Side-chain swaps in a minibinder against a bacterial esterase

A leucine on a surface helix of a gammaproteobacterial esterase lies at the center of this binding site, with another leucine on either side and several glutamates nearby. An 85-residue minibinder lays its β-strands across this patch. Every structure and binding effect described here comes from calculation, and none from experiment.

Target sequence: MKPLLVYLHGLNSSSQSRKAIQTVEYVQQHHMEVELWVPDLPVFPSDIIQCLQSHLKKSINQRDIYIIGSSLGGFLGTWLLDWLVNNRHQQKVRLVLINPAVVPHERFEAFLGPQKNYHTGADWVMTEEYVEQLLLLEVEPAPSPENTLLLVQTGDETLDYRLAVDKYKECRAIVQEGGTHAFDHFEDILPEVFDFLTSV

Starting binder sequence: GAIEALIAELSRRFSVRIKRRFRNGYVFRVTDARGRFVNALAFRDGDRVRIQNFRSANGRFASVEVPAEDFKDAALALVEEMLRQ

Co-folded model of the target and the binder:
């Protein structure tokens, strides 16, 4: 079976994020032999986990799995990698993290209450249970570090990049001076992302 | 207290890593010899003690909330059940 490429978007985002679209376009333009899955993730962590497990269970031990996770999607991608390792997935797995959240539950306590999705405009409420579920999903230390590439920009105005550098210190990393949380010039790093994902 | 007694008991039988400490509780990970694991959030809420677990392999959240004197045995049973799933 072709490799499965999973893109995990961040909080209050969707499959329509610029980076998700740029990833899909790169795959299409280069005629890459991958199957794409770029879901609109459910809001609550318990629903996200059910979504990911339900979709991926038939891929365990059947195909290579590539994961790209941005911000909160990086936190979830780290969980997903850990889940695949603990389910004894023997095919190739690769994880690329883009300005990942490391301890999102600490930041989200300040965000409790009404939320709005940036793309759909949907309203929802961030509750203490949401934050508790994120706490329970935290993986420490970073799993399978040889299969992970960390991408951070030091100008990230939303997340402290040093937390990610520390958590993923055993992983290969590209640390760019300056930039933003959105990851400036993401198109320019896609060749390196895909070189890592497809590496033997 | 009751949570610390649970963690001590789990540590005699499993690998336990404290991930975070709160004023009233802990987040910790329990791993068995085969690498199966659960994450646990245990904390006091008034005169009761609650533990919530997540078994990564099956995506299940489970919890109990009981008086402090019943907590260690109830929580231990929950952790062992979650590890087996």
């Amino acid at each position: 079976m072709k490799p499965l490429l999973v893109y995990l978007h961040g909080l209050n985002s969707s499959s329509q994020s610029r980076k998700a679209i740029q990833t899909v376009e790169y795959v299409q333009q280069h005629h890459m032999e991958v199957e794409l899955w770029v879901p609109d993730l459910p809001v609550f962590p318990s629903d996200i986990i059910q979504c990911l497990q339900s979709h991926l269970k038939k891929s365990i031990n059947q195909r290579d799995i590539y994961i790209i996770g941005s911000s909160l999607g990086g936190f979830l991608g780290t969980w997903l990698l850990d889940w695949l390792v603990n389910n004894r997935h023997q095919q190739k797995v690769r994880l690329v993290l883009i300005n990942p959240a490391v301890v999102p539950h600490e930041r989200f306590e300040a965000f409790l209450g009404p939320q709005k999705n940036y793309h759909t405009g949907a309203d929802w409420v961030m509750t203490e249970e949401y934050v508790e579920q994120l706490l329970l999903l935290e993986v420490e230390p970073a799993p399978s570090p040889e299969n992970t590439l960390l991408l951070v920009q030091t100008g990230d105005e939303t997340l402290d990049y040093r937390l990610a550098v520390d958590k993923y210190k055993e992983c290969r990393a590209i640390v760019q001076e300056g930039g933003t949380h959105a990851f400036d010039h993401f198109e320019d790093i896609l060749p390196e992302v895909f070189d890592f994902l497809t590496s033997v | 207290g009751a949570i610390e007694a649970l963690i001590a008991e789990l540590s005699r039988r499993f690998s336990v890593r404290i991930k975070r400490r709160f004023r009233n509780g802990y987040v910790f990970r329990v791993t068995d010899a085969r690498g199966r694991f659960v994450n646990a959030l245990a904390f006091r809420d008034g005169d009761r003690v609650r533990i919530q677990n997540f078994r990564s392999a099956n995506g299940r959240f489970a919890s109990v909330e009981v008086p402090a004197e019943d907590f260690k045995d109830a929580a231990l049973a929950l952790v062992e059940e979650m590890l087996r799933q």

The central leucine is the target's L136, and the binder's N39, L41, Q52, F54 and F61 gather around it. Binder F22 and V27 rest against the neighboring L135, while the backbone at binder S56 and G59 forms hydrogen bonds with target Q53. Each mutant is made from the best design so far, called the baseline, and is compared with it. Swaps always refer to the binder.

The swap N58Y, in the loop between strands 4 and 5, is predicted to be deleterious. The asparagine only grazes target Q50 and Q53, and with tyrosine in its place the binder cannot be positioned reliably. Such light contacts do not explain the loss, although asparagine adopts turn conformations that may be less comfortable for tyrosine. The starting design remains the baseline.

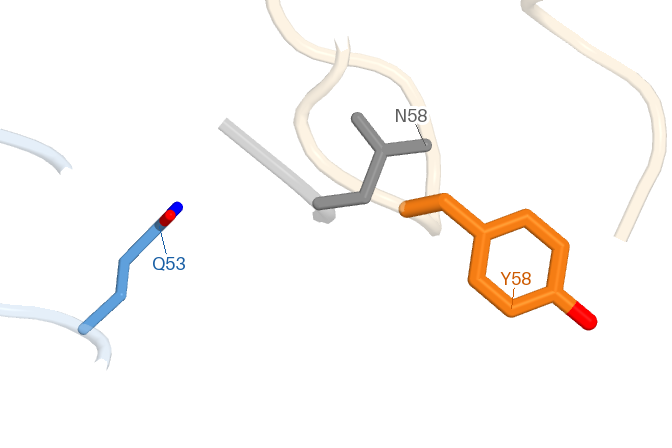
N58Y is overlaid on the earlier design's pose near target Q53, with the old side chain in gray, the new one in orange and the target residue in blue. The close-ups each come from a single predicted structure, whose polar contacts are dashed; some don't hold up in repeat predictions, and the text doesn't count them.

With Q52L, on strand 4, predicted binding is much stronger. The glutamine lies against target L136, and the leucine keeps that contact while also packing against target E132. A nonpolar side chain probably covers L136 and the methylene groups of the glutamate without the cost of taking an amide out of water. This mutant becomes the baseline.

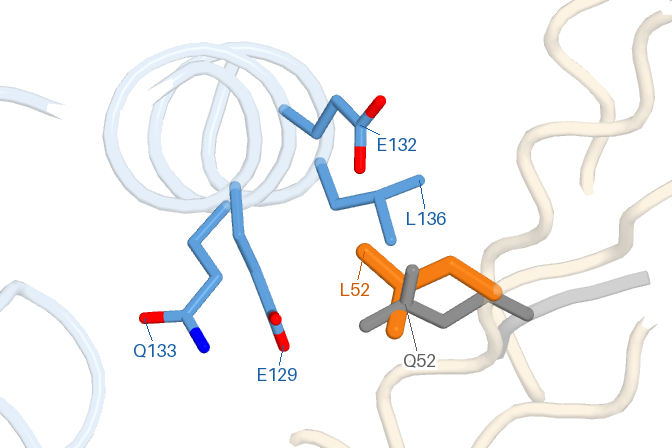
Q52L is shown with target E129, E132, Q133 and L136.

A mutant combining N39I, L41H, L52Y and F54H is far inferior by the score. In the baseline, binder N39 hydrogen-bonds to the backbone of target L136, and the other three residues, on strands 3 and 4, pack around that leucine. The mutant has no dependable modelled pose. Isoleucine cannot supply the side-chain hydrogen bond, and the histidines bring polarity to a greasy patch, but the blame cannot be divided among the swaps. None is kept.

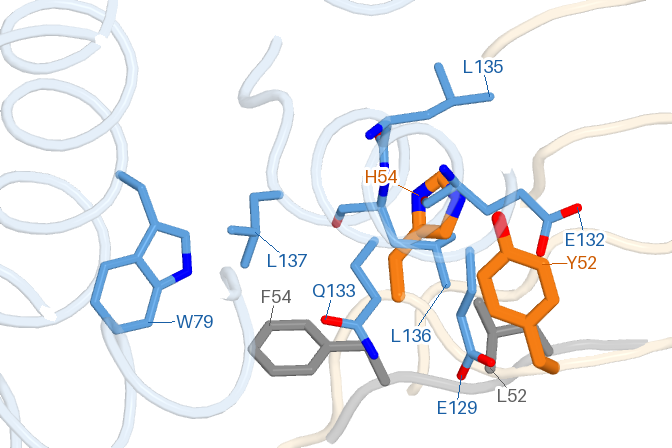
F54H and L52Y are overlaid on the earlier pose, with target W79, E129, E132, Q133 and L135 to L137.

The loop swap A57L is predicted to be neutral. Alanine sits at the fringe of target Q53 and W83, whereas the leucine residue forms a hydrogen bond to W83 through its backbone, and binder F61 gains contact with target L137. The new bond does not use the larger side chain, which seems to add little here. The baseline keeps A57.

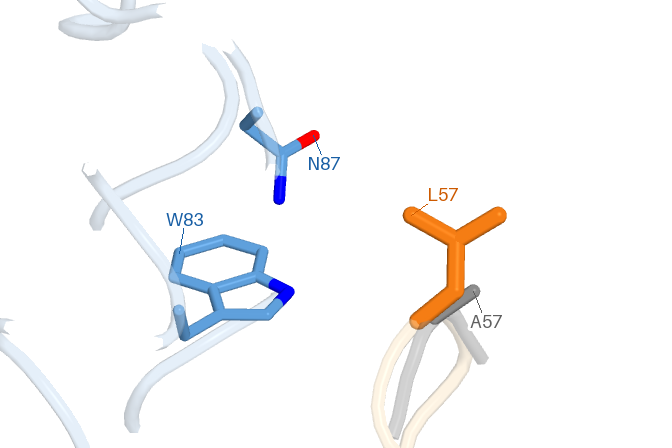
A57L appears beside target W83 and N87.

Together, A40T, R50V, S56P and G59N make predicted binding much weaker. Valine at binder position 50 gives up the salt bridge to target E132, and proline, which has no backbone NH, loses the hydrogen bond from position 56 to target Q53. Binder N59 packs against target I49 and Q53 and bonds to the latter, replacing the glycine's backbone bonds to target Q50 and Q53. Position 40 stays marginal. Elsewhere, binder F37 and F54 lose target N86 and W79 respectively, and new salt bridges from binder R23 to target E109, E128 and E132 do not compensate. A distorted loop and the missing arginine are both plausible causes, and the baseline stands.

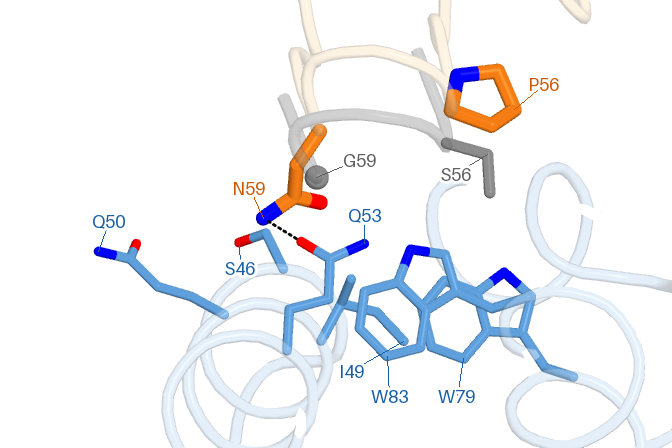
G59N and S56P are shown with target S46, I49, Q50, Q53, W79 and W83.

F54Y, on strand 4, is predicted to be strongly deleterious. The phenylalanine nests among target I49, W79, L136 and L137. Tyrosine retains all of these except I49, and binder N39 loses its hydrogen bond to the backbone of L136. Since the only addition is a hydroxyl group, the likely reading is that this hydrophobic pocket accommodates a longer, more polar ring poorly. F54 stays.

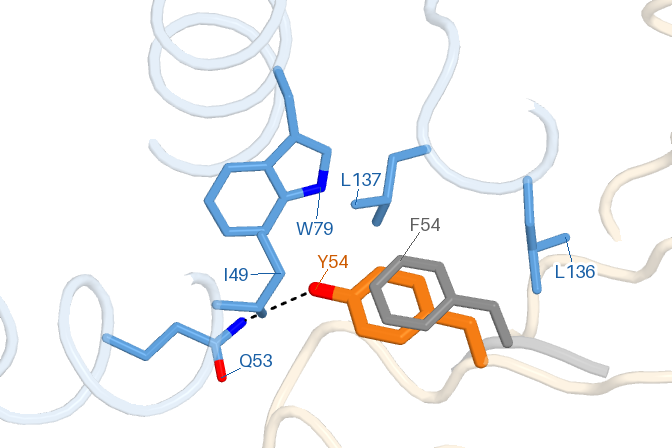
F54Y is shown among target I49, Q53, W79, L136 and L137.

Swapping in histidine on strand 3, as F37H, leaves predicted binding about the same. Phenylalanine leans on target N86, while histidine makes no consistent contact. Meanwhile binder R50 gains a salt bridge to target E129, and binder F61 reaches target L137. Either the N86 contact is worth little or these gains offset it. The swap is not carried forward.

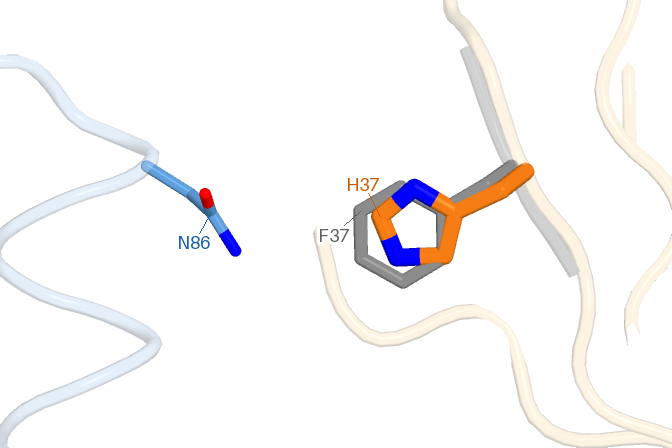
F37H is drawn next to target N86.

The mutant L41K, also on strand 3, is far inferior by the score. Leucine spans target E132, L135 and L136, but lysine holds only E132. Binder F22 also loses target L135, and binder F37 loses target N86. A charged group seems poorly tolerated over the target's leucines, even with a glutamate close by. The baseline is unchanged.

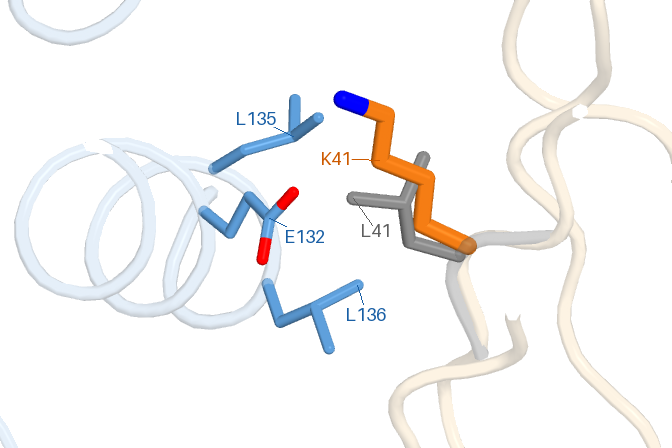
L41K is shown with target E132, L135 and L136.

The set R20W, F22I, N53D and A57S is predicted to be strongly deleterious. On strand 1 of the baseline, R20 pairs with target E138 and F22 covers target L135, while binder N53 and A57 hardly engage the target. No trustworthy placement emerges for the mutant. Removing a positive charge and adding a negative one may be unfavorable against this acidic surface, as may losing the aromatic ring, but these effects are not separated. All four swaps are dropped.

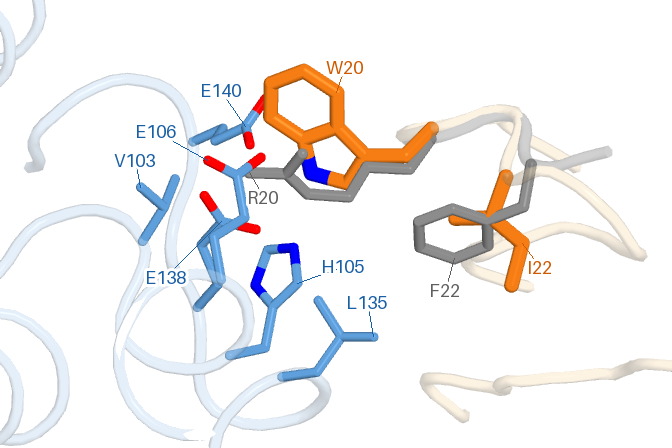
R20W and F22I are overlaid on the earlier pose, with target V103, H105, E106, L135, E138 and E140.

When L52K is paired with A57S, predicted binding is much weaker. The baseline's L52 packs against target E132 and L136, and its A57 only skims target Q53 and W83. The mutant's pose is too uncertain for new contacts to be read. Poorer cover of L136 is a reasonable suspicion, but neither swap is tested alone, so the result does not show that position 52 rejects a positive charge. Neither is retained.

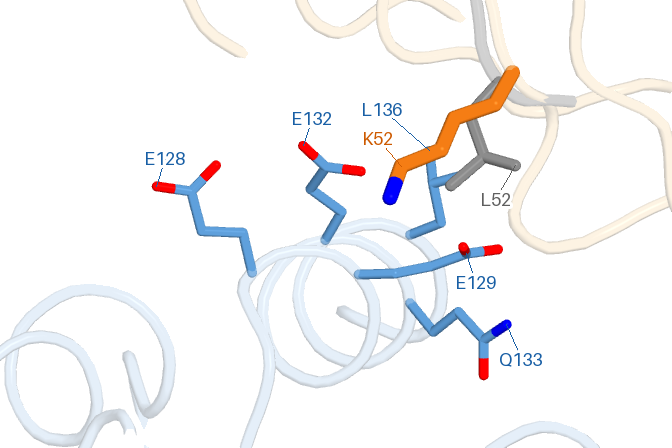
L52K is overlaid on the earlier pose near target E128, E129, E132, Q133 and L136.

The double mutant R20M with F54Y is far inferior by the score. Methionine trades the salt bridge to target E138 for packing against target H105 and L135, and binder L52 loses touch with target E132. This time the tyrosine keeps the phenylalanine's pocket contacts and adds a hydrogen bond to target W79, yet the design is not rescued. F54Y is very costly by itself, so the effect of R20M remains unclear. The baseline stands.

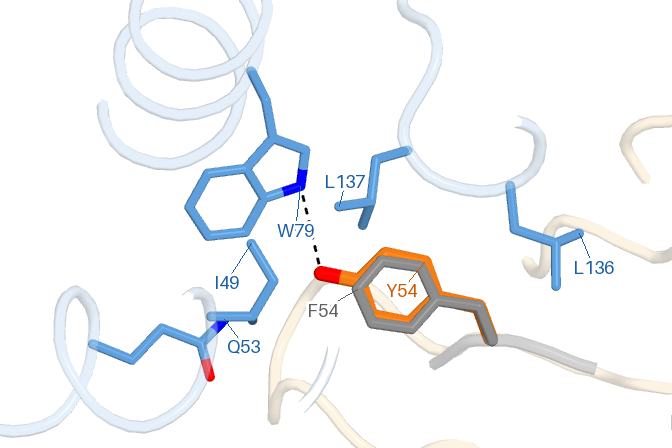
F54Y in this double mutant is shown with target I49, Q53, W79, L136 and L137.

L41G is predicted to be neutral. In place of the leucine's packing against target E132, L135 and L136, glycine merely brushes L136. Binder L52 gains target Q133, and binder F37 loses target N86. The contacts do not explain why so much packing can go at no clear cost. Set beside L41K, the result suggests that the harm there comes from introducing lysine more than from removing leucine. L41 stays in the baseline.

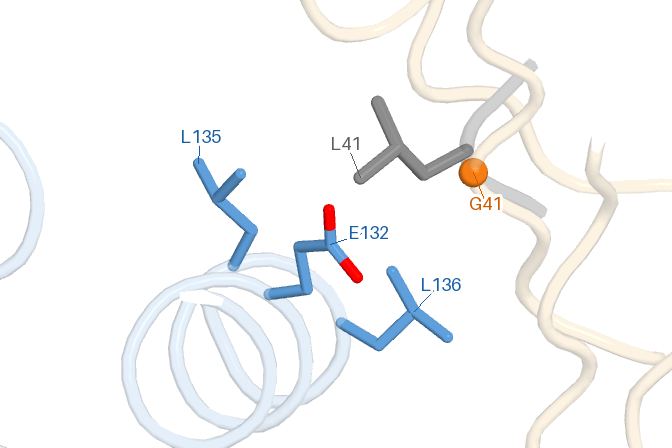
L41G appears with target E132, L135 and L136.

With A40W, on strand 3, predicted binding is much weaker. Alanine scarcely reaches target L136, and the tryptophan mutant cannot be placed with confidence. Side chains alternate faces along a strand, so with binder residues 39 and 41 facing the target, residue 40 probably points into the binder, where an indole could disrupt the fold. Alanine is kept.

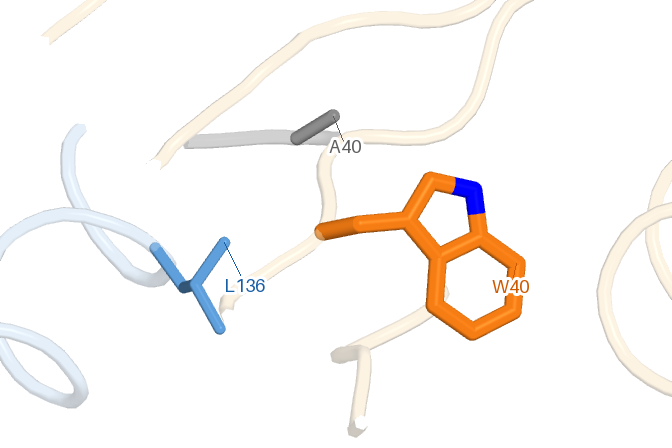
A40W is overlaid on the earlier pose beside target L136.

The pair L41V and N53V is predicted to be beneficial. Binder V41 meets target E132, L135 and L136 just as the leucine does, and binder V53, like the asparagine, has only a glancing contact with L136. Binder L52 gains target Q133 while binder F37 loses target N86, but the neutral L41G shows the same shifts, so the contacts offer little explanation. Valine favors β-strands and may steady the sheet, although neither swap can be credited alone. This mutant becomes the baseline.

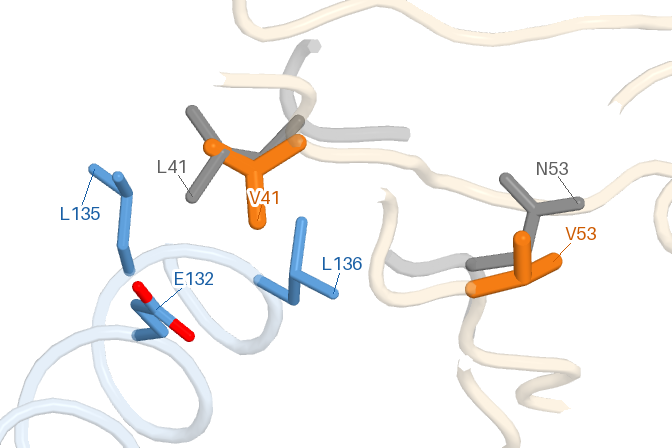
L41V and N53V are shown with target E132, L135 and L136.

F54D gives a mutant that is far inferior by the score. The aspartate loses target I49 and W79 and only just reaches L136 and L137. Hydrogen bonds also disappear between binder N39 and target L136, and between binder S56 and G59 and target Q53. A short, charged side chain presumably leaves the hydrophobic pocket unfilled and unsettles the surrounding interface. F54 is retained.

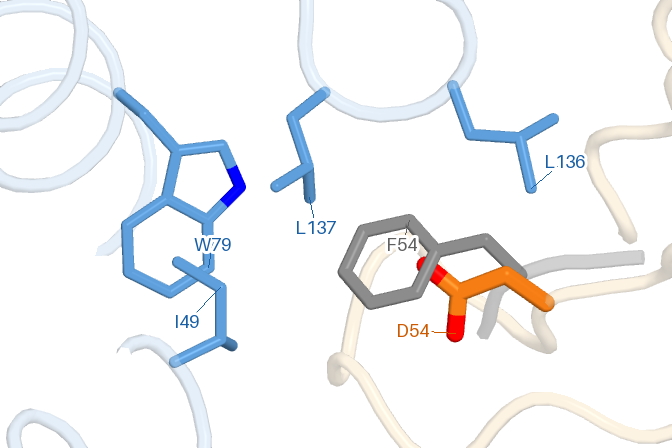
F54D is shown among target I49, W79, L136 and L137.

Combining V27L, V41L, F43L and L52R makes predicted binding stronger. On strand 2, binder L27 extends from target L135 to L136 as well. Binder L41 and L43 keep the contacts of the residues they replace, and binder F61 gains target L137. Binder R52 no longer packs against target E132 or Q133 as the leucine does, but it lies against L136 and E129 and forms salt bridges with E129 and E132. Arginine plausibly suits this border, with its aliphatic stem on the leucine and its charged tip among the glutamates, although the gain belongs to the four swaps together. All are kept.

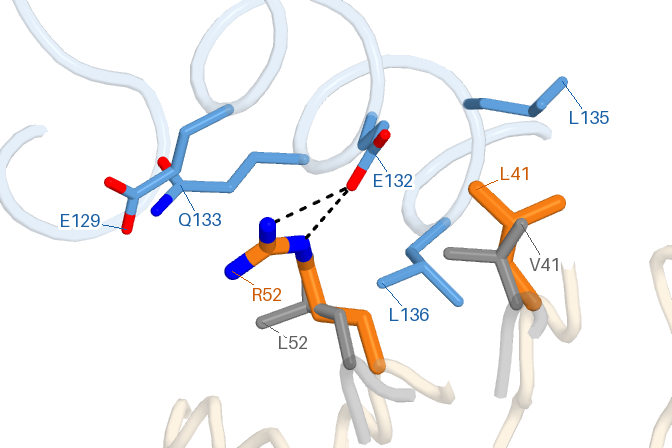
L52R and V41L are shown with target E129, E132, Q133, L135 and L136.

This mutant is the best of the series and is far superior to the start by the score, with a confidently modelled interface. It differs from the start by V27L, F43L, Q52R and N53V, position 41 having returned to leucine.

Final binder sequence: GAIEALIAELSRRFSVRIKRRFRNGYLFRVTDARGRFVNALALRDGDRVRIRVFRSANGRFASVEVPAEDFKDAALALVEEMLRQ

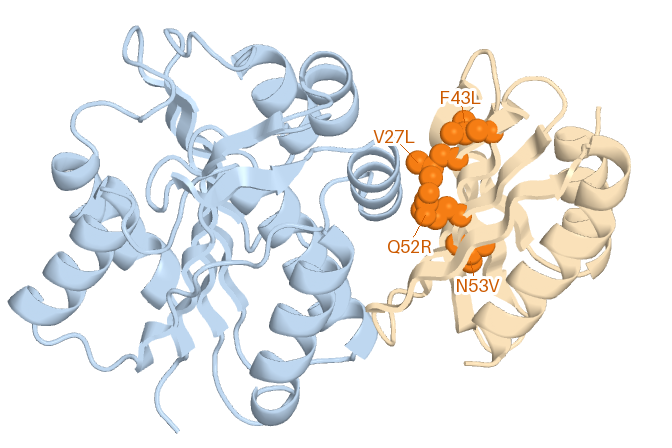
The whole final complex is shown with the target in pale blue, the binder in pale orange and the side chains that differ from the start as orange spheres.

The predictions favor a binder that covers the target's L135, L136 and L137 with nonpolar side chains and meets the surrounding glutamates with arginines. Binder position 54 is best served by phenylalanine, which reaches target I49 and W79, while binder F22, L27 and F61 complete the cover. Position 41 accepts leucine, valine or even glycine. At position 52, leucine is much preferred to glutamine, and arginine appears in the best combination, alongside the salt bridges of binder R20 and R50. The favored design also keeps the hydrogen bond from binder N39 to the target backbone, and the backbone bonds from binder residues 56, 58 and 59 to target Q50 and Q53. The predictions argue against a hydroxyl or a negative charge at position 54, lysine at 41, a bulky residue at 40 and tyrosine at 58, and less directly against remodelling the loop at 56 and 59.